# What hydroxyisourate hydrolase asks of a small binder

The target is hydroxyisourate hydrolase from Hyphomicrobiales, and the binder is a 77-residue miniprotein.

Target sequence: MPGISIHAVDIGRGAAAKGLRVRVDRIGDETSTFVADGLVGANGLVNAAALGGVMPSGVYEATFYIGEYLAAGGTTPTFLDIVPFRFAINDPESHCHLPFKFTPYGFSCFRGAE

Starting binder: MKKITFEEAKRIAYEIAEKLKKKFELEQEFESEFENLEGEEKAMVISFYNKKEKEYVDLIILYKDGKAKFILYIYRA

Computed backbone of the complex, before any changes:
Amino acid sequence: MPGISIHAVDIGRGAAAKGLRVRVDRIGDETSTFVADGLVGANGLVNAAALGGVMPSGVYEATFYIGEYLAAGGTTPTFLDIVPFRFAINDPESHCHLPFKFTPYGFSCFRGAE
Amino acid sequence: MKKITFEEAKRIAYEIAEKLKKKFELEQEFESEFENLEGEEKAMVISFYNKKEKEYVDLIILYKDGKAKFILYIYRA
């Protein structure tokens, strides 16, 4: 199905990053437009209904609010604060899965299969 | 209690990954390493996709003070 799914793992806990805020925007030449904003749920997926719809071809940016997540969990953030990840959608009829995995000091984000 | 190096922990992780790939026909999607600059804490994640079950699989290695913990995390998207 079309749309974007974003899954977040808190590596140090070996578990879903429940409560991590993620925002998605579509990037234009002059301005960006809002797409979705949601929190990671217990299943590790960002809860935002707008991500389930057809996404026109274009450039998008997911923003991960790691600093506030760490602070809310009792960890003082000393390095990562927010992480933008800019990516392209070239086939709106296909699903775009983005695994996001992080520690307080680093992250990976890549295009997952399906 | 045997202490190992992070390099030895990674070697074990790769052995586990090869067995998982063969047994469950997983396709490896990504591999990443992380370290905490203030300590000897390190981590590795090997990420796979199981096309048959439509599941994502992470082999997570947490390393601290000569010890490694291996976690298998599975989810659907």

Every structure, contact and change in binding described here is computed; none has been measured.

## Ser32Ala + Asn36Asp

The starting design is our first running best. On its first strand, Ser32 only grazes the target's Ser108; in the loop that follows, Asn36 lies against the target's Tyr105. Swap serine for alanine and asparagine for aspartate. Does the binder now bind the target better or worse than the running best?

Worse, by prediction. Ala32 has no lasting contact, while Asp36 still rests on Tyr105. The new negative charge may be unwelcome there, but the contacts alone don't settle it. The starting design stays.

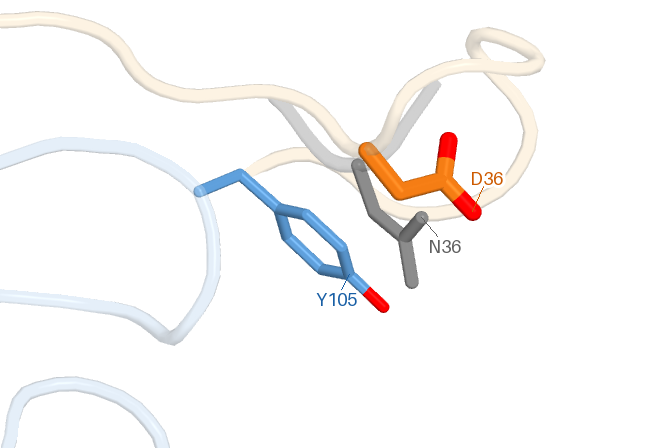
Close-up of Asn36Asp beside the target's Tyr105, with the old side chain gray, the new one orange and the target's residues blue. Here and below, any dashes link polar atoms that lie close in one sampled model; the text follows the consensus of the predictions, so the two can differ.

## Ala43Tyr + Tyr75Asn

Ala43, on strand 2, just brushes the target's Ile11. Tyr75, on strand 4, lies against the target's His7 and His97 and hydrogen-bonds to His97. Is the mutant with Tyr43 and Asn75 predicted to bind the target more strongly?

No, it appears to bind far more weakly. Tyr43 does gain contact with Ile11 and Thr103, and Asn75 hydrogen-bonds to His7 and to the backbone of Asn43. But His97 loses its partner, and a small amide probably can't replace an aromatic ring between two histidines. The swaps came together, so the blame can't be divided. The running best is unchanged.

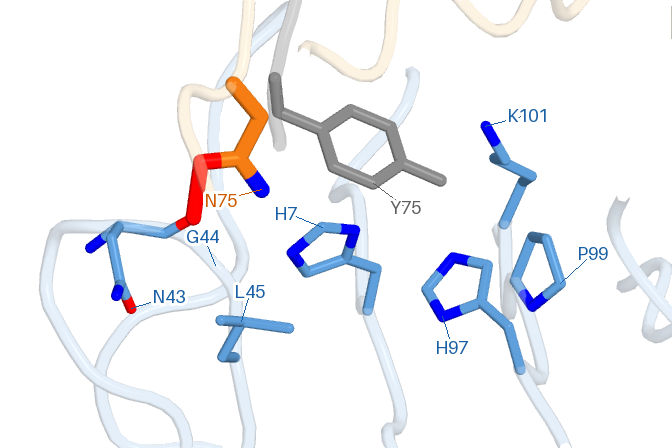
Close-up of Tyr75Asn, with the target's His7, Asn43, Gly44, Leu45, His97, Pro99 and Lys101.

## Phe30Asn + Glu41Asp

Phe30, on strand 1, covers the target's Ser108 and Phe110. Glu41 sits in a loop and touches nothing on the target. Do asparagine at 30 and aspartate at 41 strengthen or weaken the complex?

They strengthen it, according to the model. Asn30 keeps Phe110 but gives up Ser108, so the contact list shrinks while predicted binding improves. Contacts don't explain that, nor do they say which swap matters. Both are carried forward in a new running best.

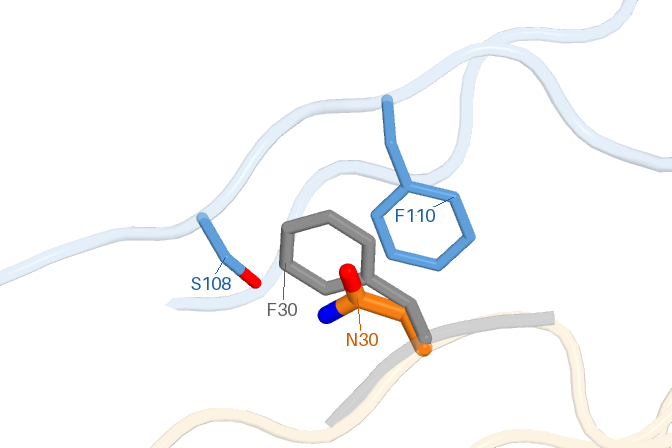
Close-up of Phe30Asn, with the target's Ser108 and Phe110.

## Phe34Ile + Asp58Trp

Phe34, on strand 1, reaches the target's Ile11, Thr103, Gly106 and Phe107. Asp58, on strand 3, forms a salt bridge with the target's Lys101. Would isoleucine and tryptophan here leave the binder binding any differently from the running best?

Yes, far more weakly, the prediction says. Ile34 holds no steady contact. Trp58 spreads over Val9, Pro99 and Lys101, but it has no charge to offer the lysine, a likely part of the loss. How much belongs to each swap stays open, and the running best stands.

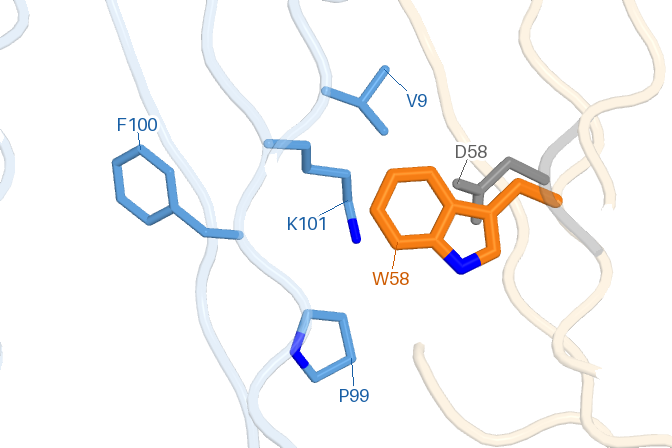
Close-up of Asp58Trp, with the target's Val9, Pro99, Phe100 and Lys101.

## Ser47Lys + Leu62Gln

Ser47, on strand 2, lightly meets the target's Lys101 and Phe110. Leu62, on strand 3, sits on the target's Ile11 and Gly12. True or false: lysine at 47 and glutamine at 62 would cost the binder some of its binding?

True; a large loss is predicted. The model can't place either new side chain reliably, so there are no new contacts to read. One plausible reason is that Lys47 brings a positive charge towards Lys101, which already carries one. The running best is kept.

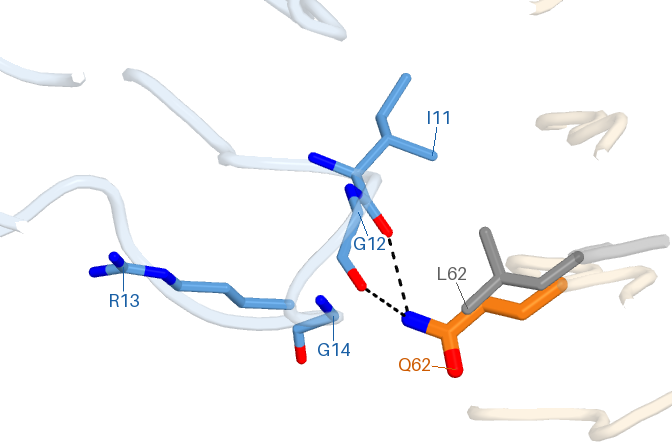
Close-up of Leu62Gln, with the target's Ile11, Gly12, Arg13 and Gly14.

## Asn30Phe

Now a single swap, which puts phenylalanine back at position 30 while Asp41 stays. Asn30 touches the target's Phe110. Does the returning ring make this a better binder?

No, a worse one, by prediction. Phe30 recovers its contact with Ser108 and keeps Phe110, yet the computed binding drops. This isolates the position: with Asp41 in place, asparagine is favored over phenylalanine. Perhaps a polar side chain simply suits this spot better, though the contacts don't show why. Asn30 stays in the running best.

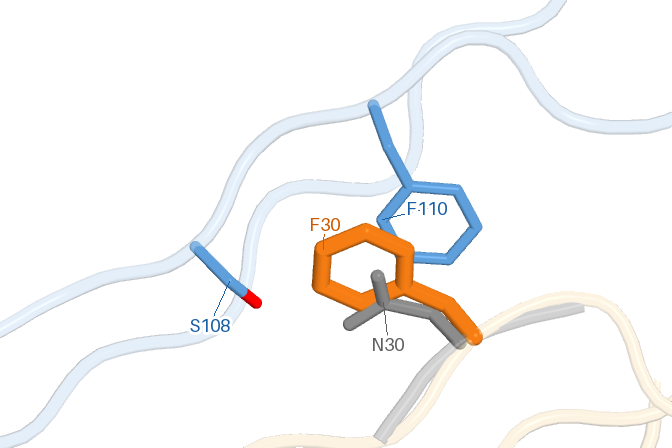
Close-up of Asn30Phe, with the target's Ser108 and Phe110.

## Tyr56His + Tyr75Val

Two tyrosines change at once. Tyr56, on strand 3, rests on the target's His97. Tyr75, on strand 4, touches His7 and hydrogen-bonds to His97. With histidine and valine in their places, is binding better or worse than the running best?

Much worse, the model predicts. His56 keeps His97 and adds a hydrogen bond to it. Val75 still touches His7 but, being nonpolar, cannot hydrogen-bond to His97, which may be part of the cost. Contacts elsewhere slip too, including binder Tyr73's hydrogen bond to His7. The running best holds.

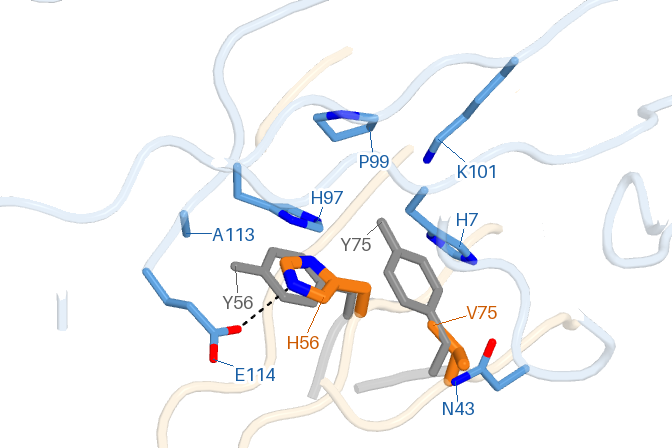
Close-up of Tyr56His + Tyr75Val, with the target's His7, Asn43, His97, Pro99, Lys101, Ala113 and Glu114.

## Val45Gln

Val45, on strand 2, lies on the target's Ile11 and Lys101. Is the glutamine mutant predicted to bind the target more strongly?

No, it appears to bind more weakly. Gln45 touches the same two residues, and binder residues 30 and 32 even gain hydrogen bonds to Ser108. Meanwhile Glu29, Asn36 and Asp58 each lose a contact. A polar amide is probably a poorer match than valine for greasy Ile11. Valine remains in the running best.

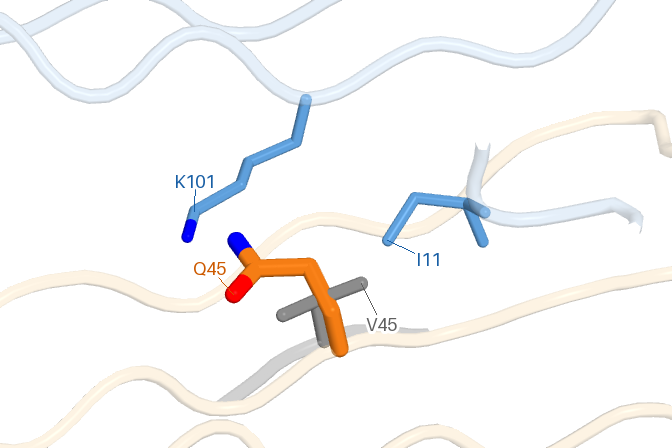
Close-up of Val45Gln, with the target's Ile11 and Lys101.

## Leu37Pro

Leu37 sits in the loop after strand 1 and has no steady contact with the target. Does proline here strengthen or weaken the complex?

It strengthens it, by prediction. Pro37 now rests against the target's Tyr105, where leucine did not. Proline is compact and nonpolar, and that likely suits the face of an aromatic ring. This was the only swap, so the predicted gain is its own, and Pro37 joins the running best.

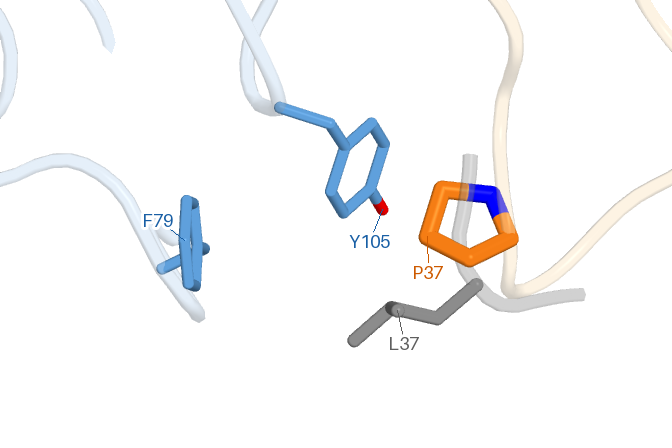
Close-up of Leu37Pro, with the target's Phe79 and Tyr105.

## Lys51Pro + Ala77Gly

Lys51, in a loop, is clear of the target. Ala77, the binder's last residue, lies on the target's His97. Would proline and glycine leave the binder binding any differently from the running best?

Yes, more weakly, the model says. Pro51 is as detached as the lysine was. Gly77 only skims Ser5, Leu45 and His97, presumably because it has no side chain to press on them. Proline's own effect can't be excluded. The running best is unchanged.

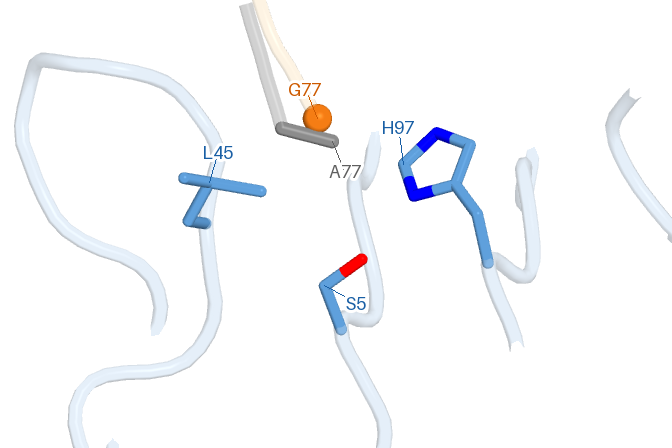
Close-up of Ala77Gly, with the target's Ser5, Leu45 and His97.

## Glu38Asp + Val45Lys

Glu38, in the loop after strand 1, touches and hydrogen-bonds to the target's Tyr105. Val45 is again on Ile11 and Lys101. True or false: aspartate and lysine here would cost the binder some of its binding?

True, and the predicted loss is large. Neither new side chain is placed with confidence, so its contacts can't be read. Lys45 probably suffers from like charge, with the target's Lys101 so near, but Glu38Asp may contribute. The running best stays.

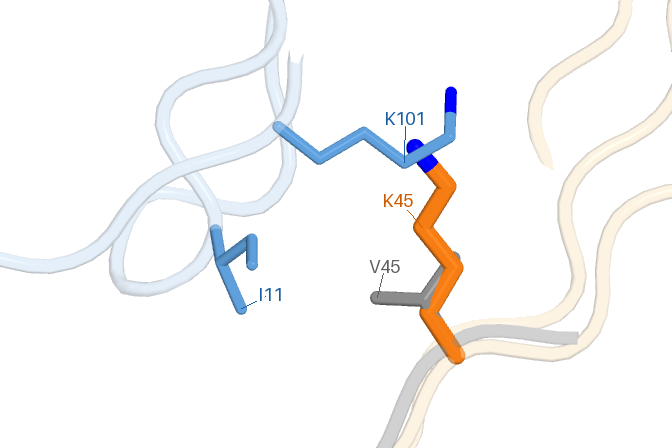
Close-up of Val45Lys, the mutant laid onto the earlier design's pose, with the target's Ile11 and Lys101.

## Tyr56Leu

Tyr56 now touches the target's His97 and Ala113, and its side chain hydrogen-bonds to the backbone of Ala113 and Glu114. Does leucine make this a better binder?

No, a much worse one, by prediction. Leu56 keeps only His97. Nearby, binder residues 75 and 77 lose their hold on His97 as well. Leucine is nonpolar and can't make the tyrosine's hydrogen bonds, a likely reason for the drop. Since nothing else was swapped, the loss traces to this position. Tyr56 stays.

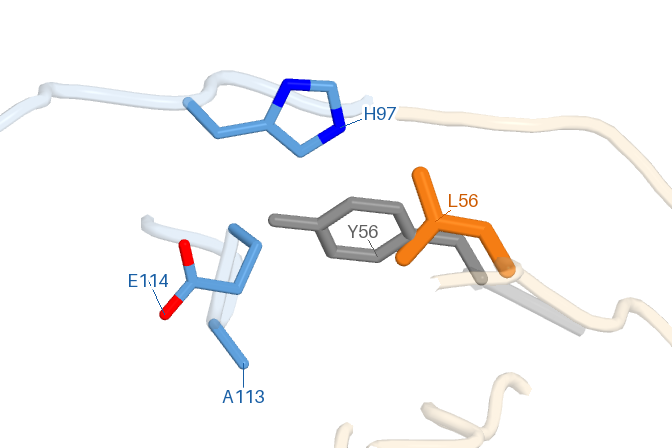
Close-up of Tyr56Leu, with the target's His97, Ala113 and Glu114.

## Ser47Ile + Tyr75Asn

Ser47 still lightly meets Lys101 and Phe110, and Tyr75 still contacts His7 and His97, with its hydrogen bond to His97. Put isoleucine and asparagine there: better or worse than the running best?

Far worse, the prediction runs. Ile47 makes firmer contact with Lys101 and Phe110. Asn75 hydrogen-bonds to His7 but drops His97 entirely, and the missing aromatic ring is a reasonable suspect. Still, the pair can't be separated. The running best carries on.

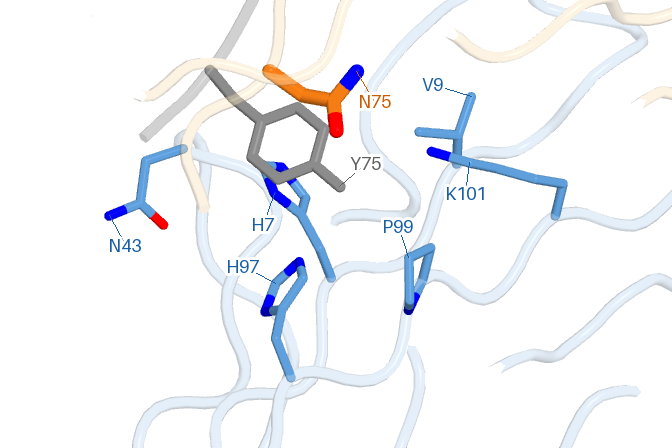
Close-up of Tyr75Asn, with the target's His7, Val9, Asn43, His97, Pro99 and Lys101.

## Tyr49Leu + Lys51Glu

Tyr49, on strand 2, covers the target's Ala113 and Glu114; Lys51 touches nothing. Is the mutant with leucine and glutamate predicted to bind more strongly?

No, it appears to bind more weakly. Leu49 keeps Ala113 and loses Glu114, probably because it is smaller than tyrosine. Glu51 makes no contact, though its reversed charge could still matter. The running best remains.

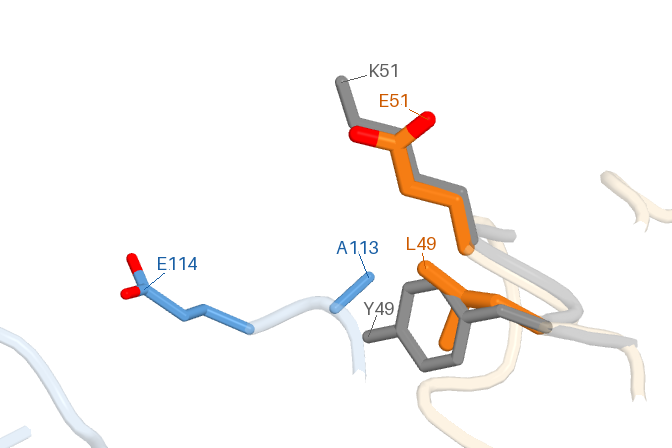
Close-up of Tyr49Leu + Lys51Glu, with the target's Ala113 and Glu114.

## Asn36Ser + Tyr73Gly

Asn36 rests on Tyr105. Tyr73, on strand 4, touches the target's His7 and Val9 and hydrogen-bonds to His7. Do serine and glycine strengthen or weaken the complex?

They weaken it, and by a wide margin in the model. Ser36 keeps Tyr105, while Gly73 has no side chain and no steady contact, which likely accounts for some of the loss. Binder Glu38 also lets go of Tyr105. The running best is kept.

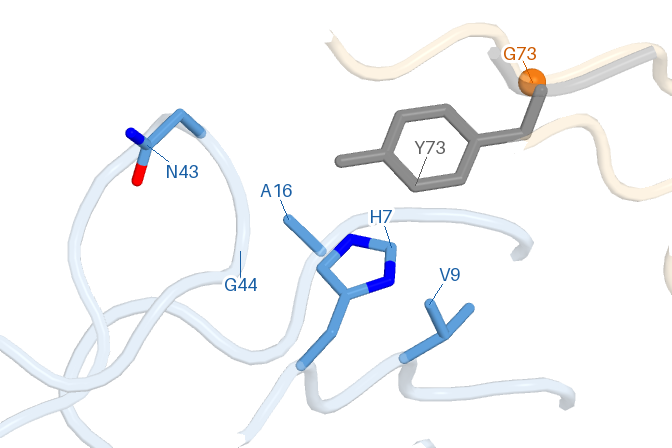
Close-up of Tyr73Gly, with the target's His7, Val9, Ala16, Asn43 and Gly44.

## Tyr56Ala + Ile71Arg

Tyr56 has the contacts it had before the leucine swap. Ile71, on strand 4, barely meets the target's Gly14. Would alanine and arginine leave binding any different from the running best?

Yes, far weaker, by prediction. Arg71 gains a hydrogen bond to the backbone of Arg13, but Ala56 reaches nothing, evidently too small to stand in for tyrosine. Arginine's share is unknown. The running best stands.

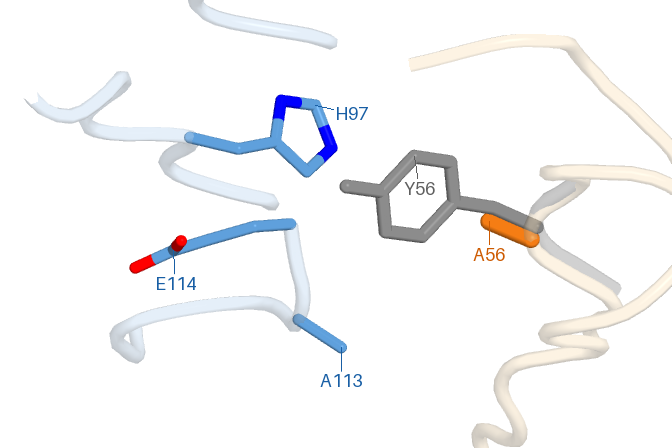
Close-up of Tyr56Ala, with the target's His97, Ala113 and Glu114.

## Glu29Leu + Ala77Val

Glu29, on strand 1, touches the target's Phe110, Gly112 and Ala113, and its side chain hydrogen-bonds to the backbone of Ala113. Ala77 lies on His97. True or false: leucine and valine here would cost the binder some of its binding?

False; it is predicted to gain. Leu29 gives up the hydrogen bond and Gly112 but keeps Phe110 and Ala113, and Val77 reaches His95 as well as His97. Added nonpolar surface probably helps, though the two swaps can't be told apart. Both are carried forward.

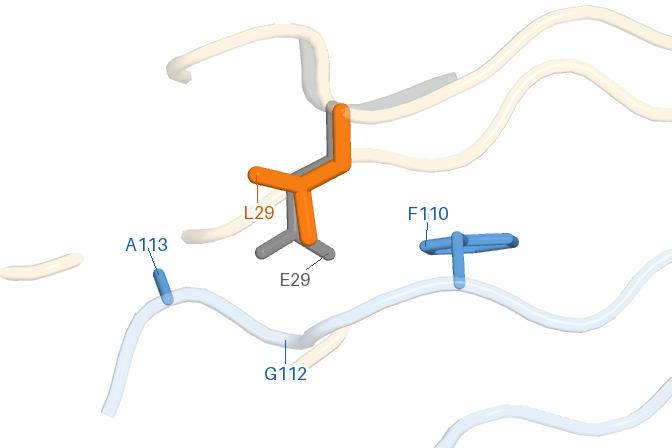
Close-up of Glu29Leu, with the target's Phe110, Gly112 and Ala113.

## The final design

That last mutant is the overall best, predicted to bind far better than the start. It carries Glu29Leu, Phe30Asn, Leu37Pro, Glu41Asp and Ala77Val.

Final binder: MKKITFEEAKRIAYEIAEKLKKKFELEQLNESEFENPEGEDKAMVISFYNKKEKEYVDLIILYKDGKAKFILYIYRV

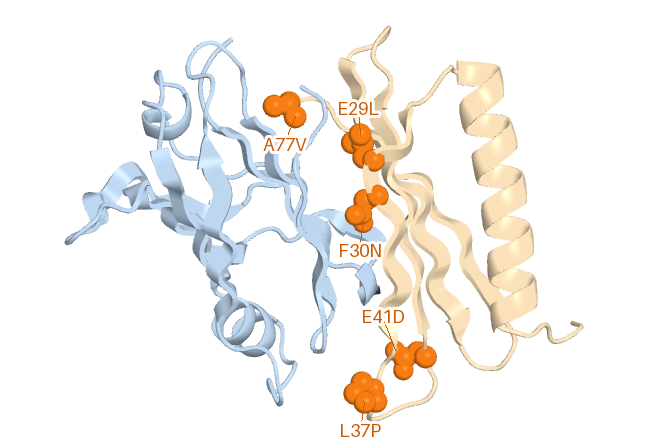
The whole final complex, target pale blue and binder pale orange, with the side chains that differ from the start as orange spheres.

## What this target wants from a binder

The predictions favor keeping tyrosine at binder position 56, facing the target's His97, Ala113 and Glu114. Leucine alone is costly there, and histidine and alanine fare badly in company. Tyrosines at 73 and 75, near His7 and His97, look valuable too, but every swap tried at either came with another.

Around the target's Ile11 and Lys101, the predictions favor valine at 45: glutamine alone is worse, and lysine does badly alongside a second swap. Phe34, Leu62 and the negatively charged Asp58 seem worth keeping, with the same doubt about paired swaps. Avoid bringing extra positive charge towards Lys101.

Beside Tyr105, proline at 37 is favored on its own evidence. Near Phe110, asparagine beats phenylalanine at 30, a reminder that more contact need not mean better predicted binding. Leucine at 29 and valine at 77 are favored as a pair, and shrinking 77 to glycine goes with a loss, again in company.